Side-chain replacements in a minibinder against a predicted SnoaL-like enzyme

The starting design was a 68-residue minibinder that lay with two helices against its target, a predicted SnoaL-like aldol condensation-catalyzing enzyme from Streptomyces.

Target sequence: MSSHQVHFVSEYLETVWNQGQTDLADKYLAADLIQHNPNLPDGREPLVEFIKGFRKQLPDARFEIKRAASSGELVFVHTHFRATATDRGSVVVEIFRLEGGLIVEHWDVRDEIPETTVSGHDVV

Starting binder sequence: MLRKALRYFLTMLRNQTRRVRHNRRMARAGGPDARRRFPSALLSFRIYLVGSLAYFLKQVRRWRAANQ

This is the structural model for those sequences.
């Protein structure tokens, strides 16, 4: 366990996703990445193609890291995703497994952020 | 290679079509959250569709090159 794992994953999200620097994907992702998102196949290459299309369609989109922790090989990241600056957005939990200094496996879950909550506190 | 890529695309299409249909049904029923979920489902579908199609077409081009 270490804070460097959280920093590595945070750097990945910022560099590749938020900034769209997909040419740097090899620094972070294993070529044979195991994918658990139901809409993506295994592998770095299809994920990079997805990210390229995502950035073209949503040039202002951002993932804001709210909370993160690591446990063994796993890194858990709680994010607020907005498609545009004024979007209420989604809550997304990203889970990564790291091996040999690379992301080798990925899971996620996403839900819409409602207008109101019973407690009055933000979902994120 | 090409069969696998097609299978991935069709699986994504099935999953997203079901999700969009579900959210459209819920939005028509008028639940408080449902009106937000349907446009979000459509956006997600567009994003996955474009990305998956791009990847599939890349595999078609590779297959054609390998079979010349």
């Amino acid at each position: 366990m270490s804070s460097h794992q959280v920093h590595f994953v945070s750097e990945y999200l910022e560099t590749v996703w938020n900034q769209g620097q997909t040419d740097l994907a090899d620094k972070y992702l294993a070529a044979d990445l195991i994918q658990h998102n139901p809409n993506l196949p295994d592998g770095r290459e299809p994920l990079v193609e997805f990210i390229k299309g995502f950035r073209k369609q949503l040039p202002d989109a951002r993932f804001e890291i709210k909370r993160a922790a690591s446990s063994g090989e796993l890194v858990f990241v709680h994010t607020h995703f907005r498609a545009t600056a004024t979007d209420r957005g989604s809550v997304v939990v990203e889970i990564f497994r790291l091996e040999g200094g690379l992301i080798v496996e990925h899971w996620d879950v996403r839900d819409e952020i409602p207008e109101t909550t019973v407690s009055g506190h933000d979902v994120v | 290679m090409l069969r696998k890529a097609l299978r991935y695309f069709l699986t994504m299409l099935r999953n997203q079509t079901r999700r969009v249909r579900h959210n459209r049904r819920m939005a028509r029923a008028g639940g408080p959250d449902a009106r937000r979920r349907f446009p979000s489902a459509l956006l997600s579908f567009r994003i996955y569709l474009v990305g998956s199609l791009a990847y599939f077409l890349k595999q078609v081009r590779r297959w054609r090159a390998a079979n010349q």

The binder's first helix ran beside the target loop spanning N37 to P41. Its second helix stretched from the target's charged strand residues R110 to E112, across the hydrophobic F50, F54 and L58, to the acidic E45 and E49. All structures and effects on binding described here were computed, and none was measured.

The first mutant carried R19A, which removed a first-helix arginine lying near the like charge of target R110. The replacement was predicted to be neutral for binding and was not kept. A19 made no lasting contact with the target, and any repulsion it relieved appeared to matter little.

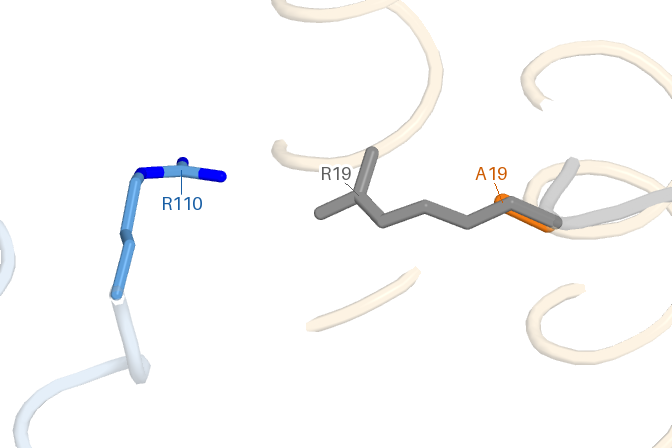
R19A beside target R110, with the old side chain in gray, the new one in orange and the target's residues in blue. Here and below, any dashes link polar atoms that lie close in one sampled model; the text follows the consensus of the predictions, so the two can differ.

I47H replaced a second-helix isoleucine that rested against target F50, F54 and L58. With it present, the binder's predicted hold loosened greatly, and I47 was retained. The mutant could not be placed reliably on the target, so its contacts were unknown. A polar imidazole was probably a poor substitute for an aliphatic side chain in so hydrophobic a patch.

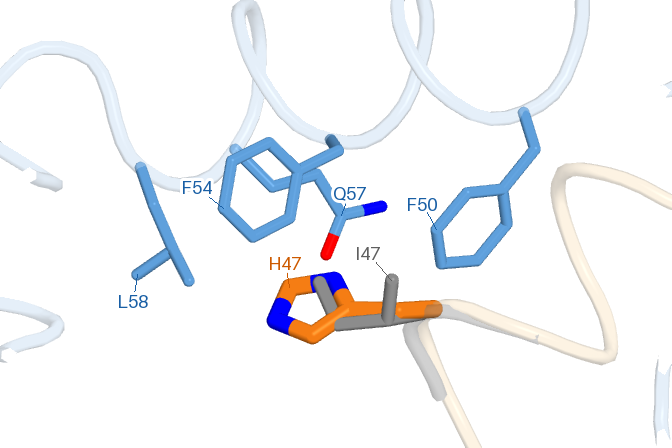
I47H with target F50, F54, Q57 and L58.

The next mutant combined M12R and Q59E. Binder M12, in the first helix, had lain against target N39, while Q59, in the second, only grazed target E45. In the prediction this mutant fell far short of the running best, and it was dropped. No dependable binding arrangement emerged. A bulky cation beside the loop or a new acid near target E45 could each have been unfavorable, but their effects were not separated.

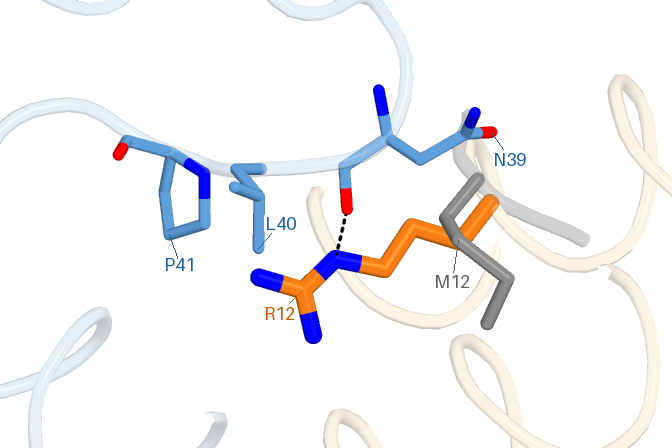
M12R with target N39, L40 and P41.

S40N lengthened a second-helix residue that hydrogen-bonded to target R110 and E112 and also sat against the latter. Incorporating it left the predicted affinity about the same, so S40 stayed. N40 kept the contacts with target E112 but lost the bond to R110. Meanwhile, binder R36 gained salt bridges to target D87 and E112 and a hydrogen bond to the G89 backbone, which may have offset the loss.

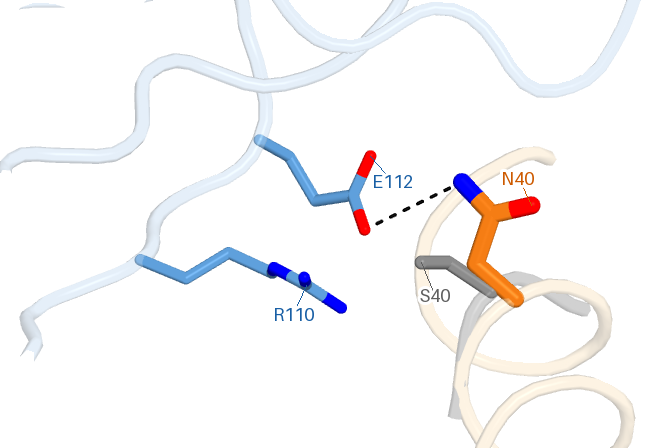
S40N with target R110 and E112.

L43Y put an aromatic ring in place of a second-helix leucine that made only glancing contact with target L58 and A83. It appeared to hurt predicted binding and was discarded. Y43 pressed more fully against both residues, but binder I47 lost contact with target F54. The larger ring probably gained its contacts at the expense of the neighboring hydrophobic fit.

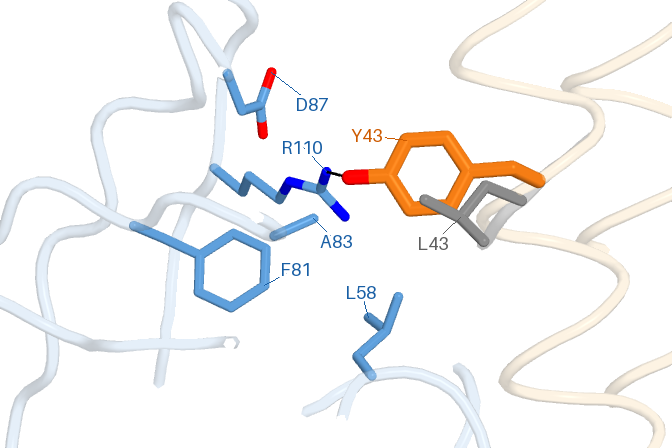
L43Y with target L58, F81, A83, D87 and R110.

D33H and G51Q were introduced together in the second helix, where D33 had brushed target P114 and G51 had brushed target E49 and F50. The modelled hold became much weaker, and neither was kept. H33 settled against target P114, and Q51 against target F50 and G53. However, binder I47 parted from target F54, and binder Y55 and K58 both lost target E45. A side chain at position 51 may have wedged the helices apart, although a contribution from D33H could not be excluded.

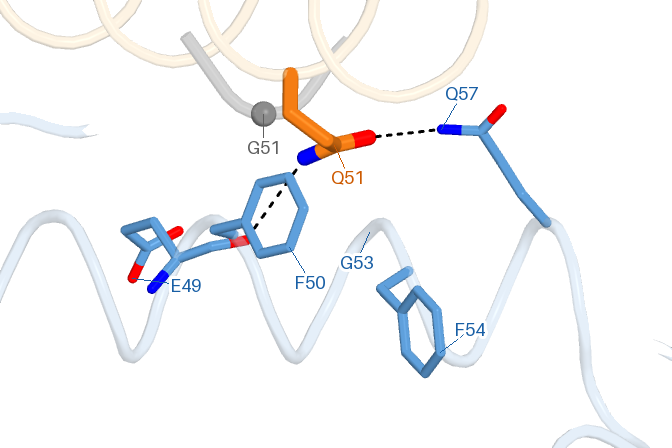
G51Q with target E49, F50, G53, F54 and Q57.

Another second-helix mutant paired R36Y with S52N. Binder R36 had been close to the like charge of target R88, and S52 had scarcely reached target N39. This mutant was predicted to outbind the running best and took its place. Y36 lay against target E112, I113 and P114, N52 hydrogen-bonded to the backbone of target N39, and binder R19 and R37 gained salt bridges to target E112. Exchanging a repelled charge for a ring and extending a polar group to the loop were both plausible benefits, but the credit could not be divided.

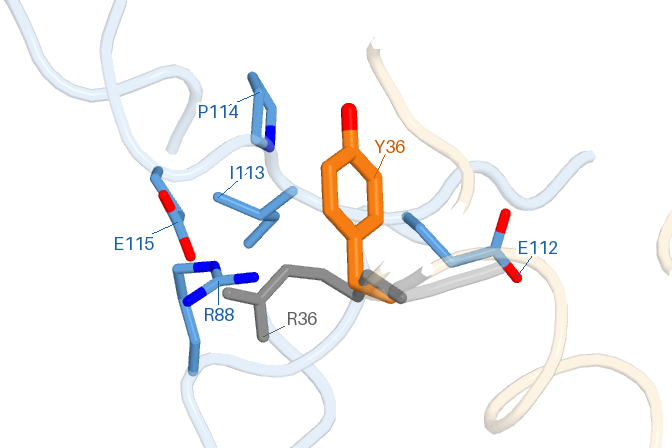
R36Y with target R88, E112, I113, P114 and E115.

Y8D replaced a first-helix tyrosine resting on target P41 with a small acid. Incorporating it raised the predicted affinity, and the mutant became the running best. D8 still touched target P41, so the ring was not needed for that contact. The contacts did not otherwise explain the gain.

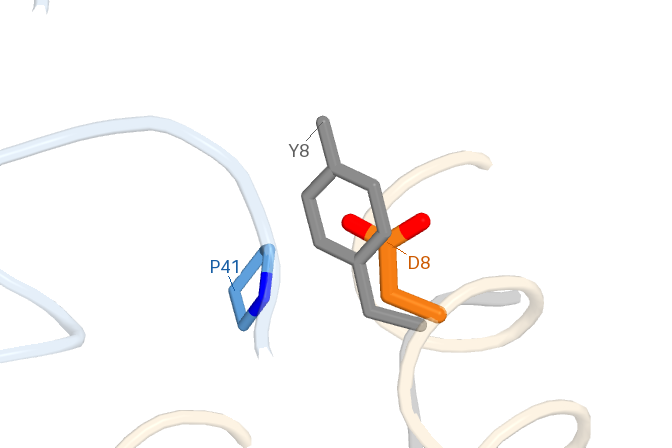
Y8D with target P41.

Y48I changed a second-helix tyrosine that hydrogen-bonded to target N37 and nestled against target N39, L40 and F50. It was predicted to impair binding and was not carried forward. I48 reached target N39 and F50 but neither N37 nor L40. Although binder K58 gained contact with target E45, binder D8, M12 and Q16 lost their close fit against the target loop. The tyrosine therefore seemed to help seat that loop against both helices.

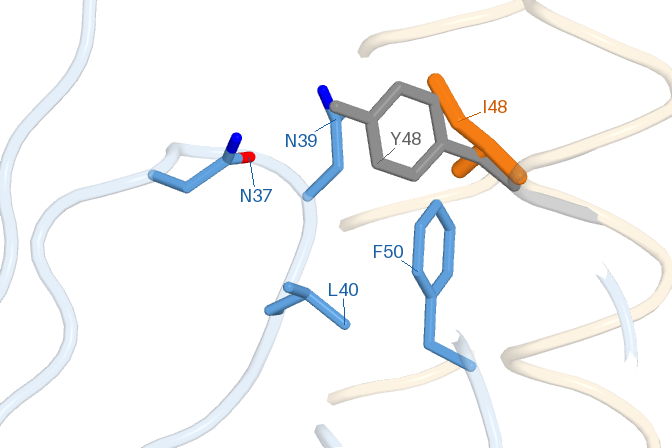
Y48I with target N37, N39, L40 and F50.

Q16N shortened a first-helix glutamine that both hydrogen-bonded to and lay against target N39. With it present, the predicted hold loosened, so Q16 was retained. N16 preserved the hydrogen bond but not the snug contact, and binder Y36 came away from target E112. The glutamine's extra methylene probably mattered in addition to its amide.

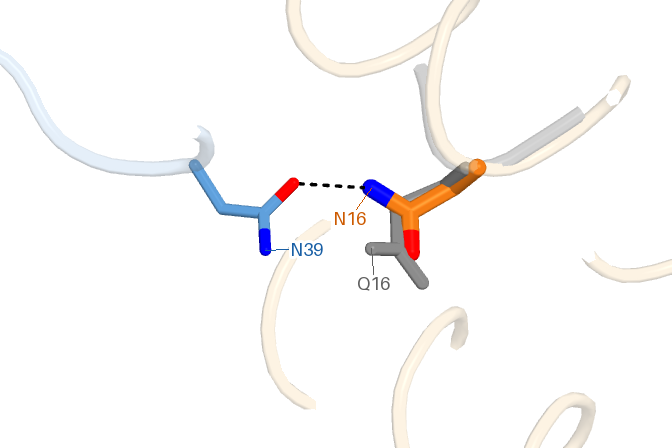
Q16N with target N39.

M12S and R62Y altered the methionine beside target N39 and a second-helix arginine that formed a salt bridge with target E45. The mutant was expected to bind far less well than the running best and was set aside. S12 still touched target N39 and hydrogen-bonded to its backbone, while Y62 hydrogen-bonded to target E45. These bonds apparently did not make up for the lost methionine bulk, the lost charge pair, or both.

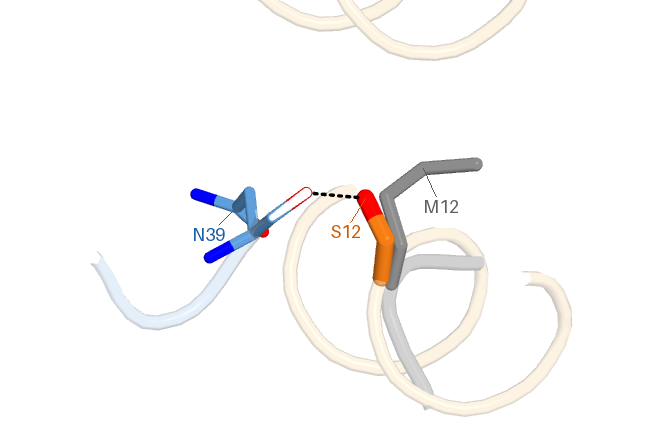
M12S with target N39.

Y48F removed only the hydroxyl from the binder tyrosine that contacted target N37, N39, L40 and F50. It reduced the predicted affinity, and Y48 was again retained. F48 lay against all of these residues but could not hydrogen-bond to target N37. Together with Y48I, this suggested that a hydrophobic side chain was insufficient here and that the hydroxyl contributed.

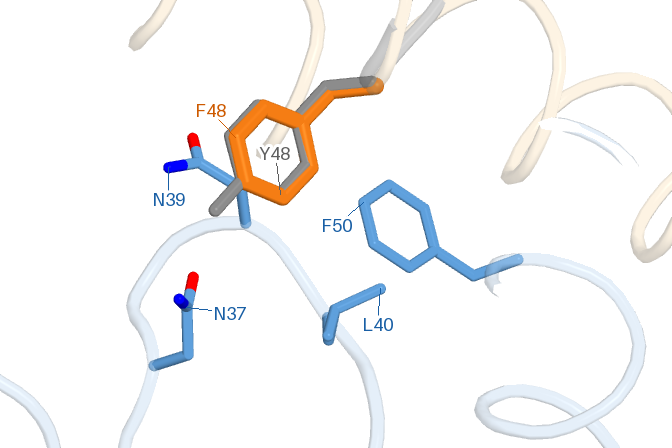
Y48F with target N37, N39, L40 and F50.

P39R replaced a second-helix proline that had no persistent contact with the target. It was predicted to help binding, and this mutant became the running best. R39 did not engage the target either. Instead, binder D33 gained a salt bridge to target R88, contact with P114 and a hydrogen bond to the E115 backbone, while binder Y36 left target P114. The effect was probably indirect: proline disrupts helices, and its removal may have let this segment settle differently.

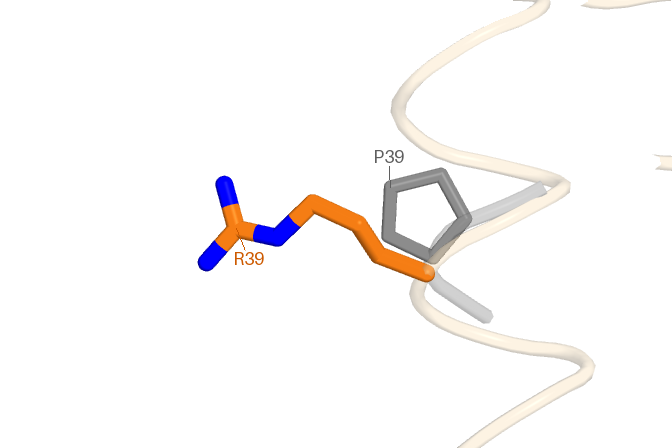
P39R, with no target residue near enough to be drawn.

N52Y exchanged the binder asparagine that hydrogen-bonded to the backbone of target N39 for an aromatic residue. The modelled hold weakened, and N52 stayed. Y52 rested on target P41 but gave up the hydrogen bond, suggesting that a compact polar group suited this site better than a large ring.

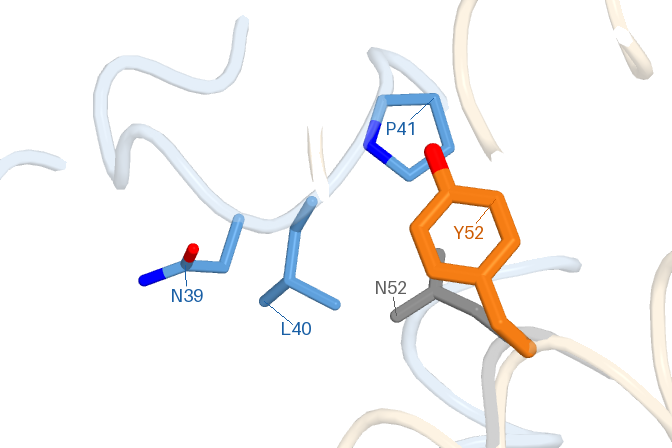
N52Y with target N39, L40 and P41.

R19E reversed the charge of binder R19, which by then formed a salt bridge with target E112 while remaining near target R110. The mutant tracked the running best closely in predicted binding and was not adopted. E19 found no stable partner on the target. As with R19A, the result implied that little depended on this side chain.

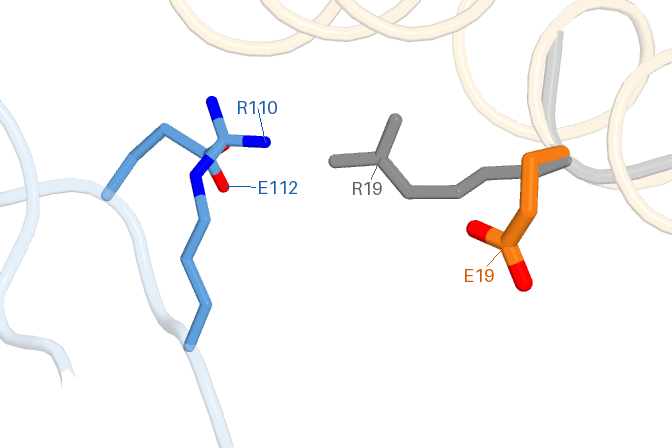
R19E with target R110 and E112.

N15G removed a first-helix side chain that hydrogen-bonded to the backbone of target P38. The predicted affinity was essentially unaltered, and N15 was left in place. G15 had no regular contact with the target, so that hydrogen bond appeared dispensable.

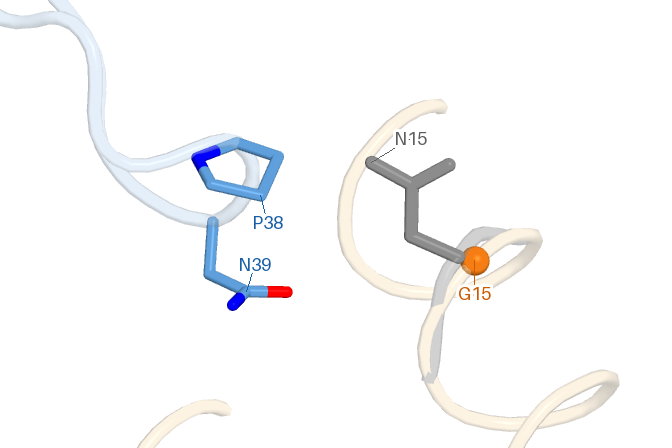
N15G with target P38 and N39.

The best design overall was the P39R mutant, which also carried Y8D, R36Y and S52N. It was predicted to bind far better than the starting design, and its interface was modelled with confidence.

Final binder sequence: MLRKALRDFLTMLRNQTRRVRHNRRMARAGGPDARYRFRSALLSFRIYLVGNLAYFLKQVRRWRAANQ

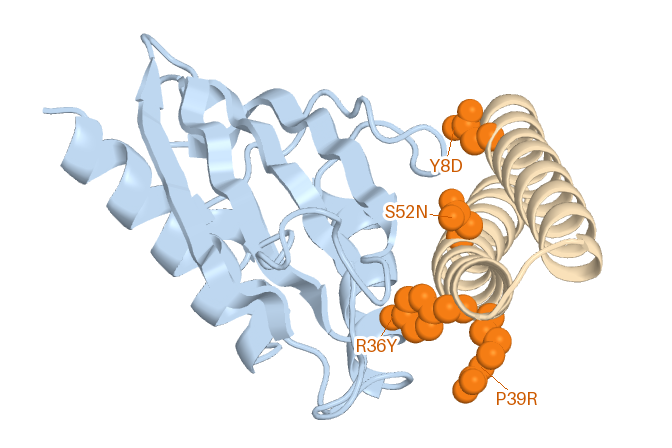
The whole final complex, with the target in pale blue, the binder in pale orange and the side chains that differ from the start as orange spheres.

The predictions favored an interface built around an aliphatic side chain at binder position 47, against target F50, F54 and L58, and a tyrosine at 48, with its hydroxyl reaching target N37. Along the target loop they preferred glutamine to asparagine at binder position 16, asparagine to tyrosine at 52 and aspartate to tyrosine at 8. Near target R88 and E112 they favored tyrosine at binder position 36, tested only alongside S52N, and arginine over proline at 39. Binder positions 15, 19 and 40 tolerated the replacements tried.

The predictions disfavored histidine at binder position 47, added bulk at 43 and loss of the hydroxyl at 48. On the weaker evidence of paired replacements, they also favored keeping binder M12, D33 and G51, avoiding an acid at 59, and preserving the positive charges that faced target E45 and E49.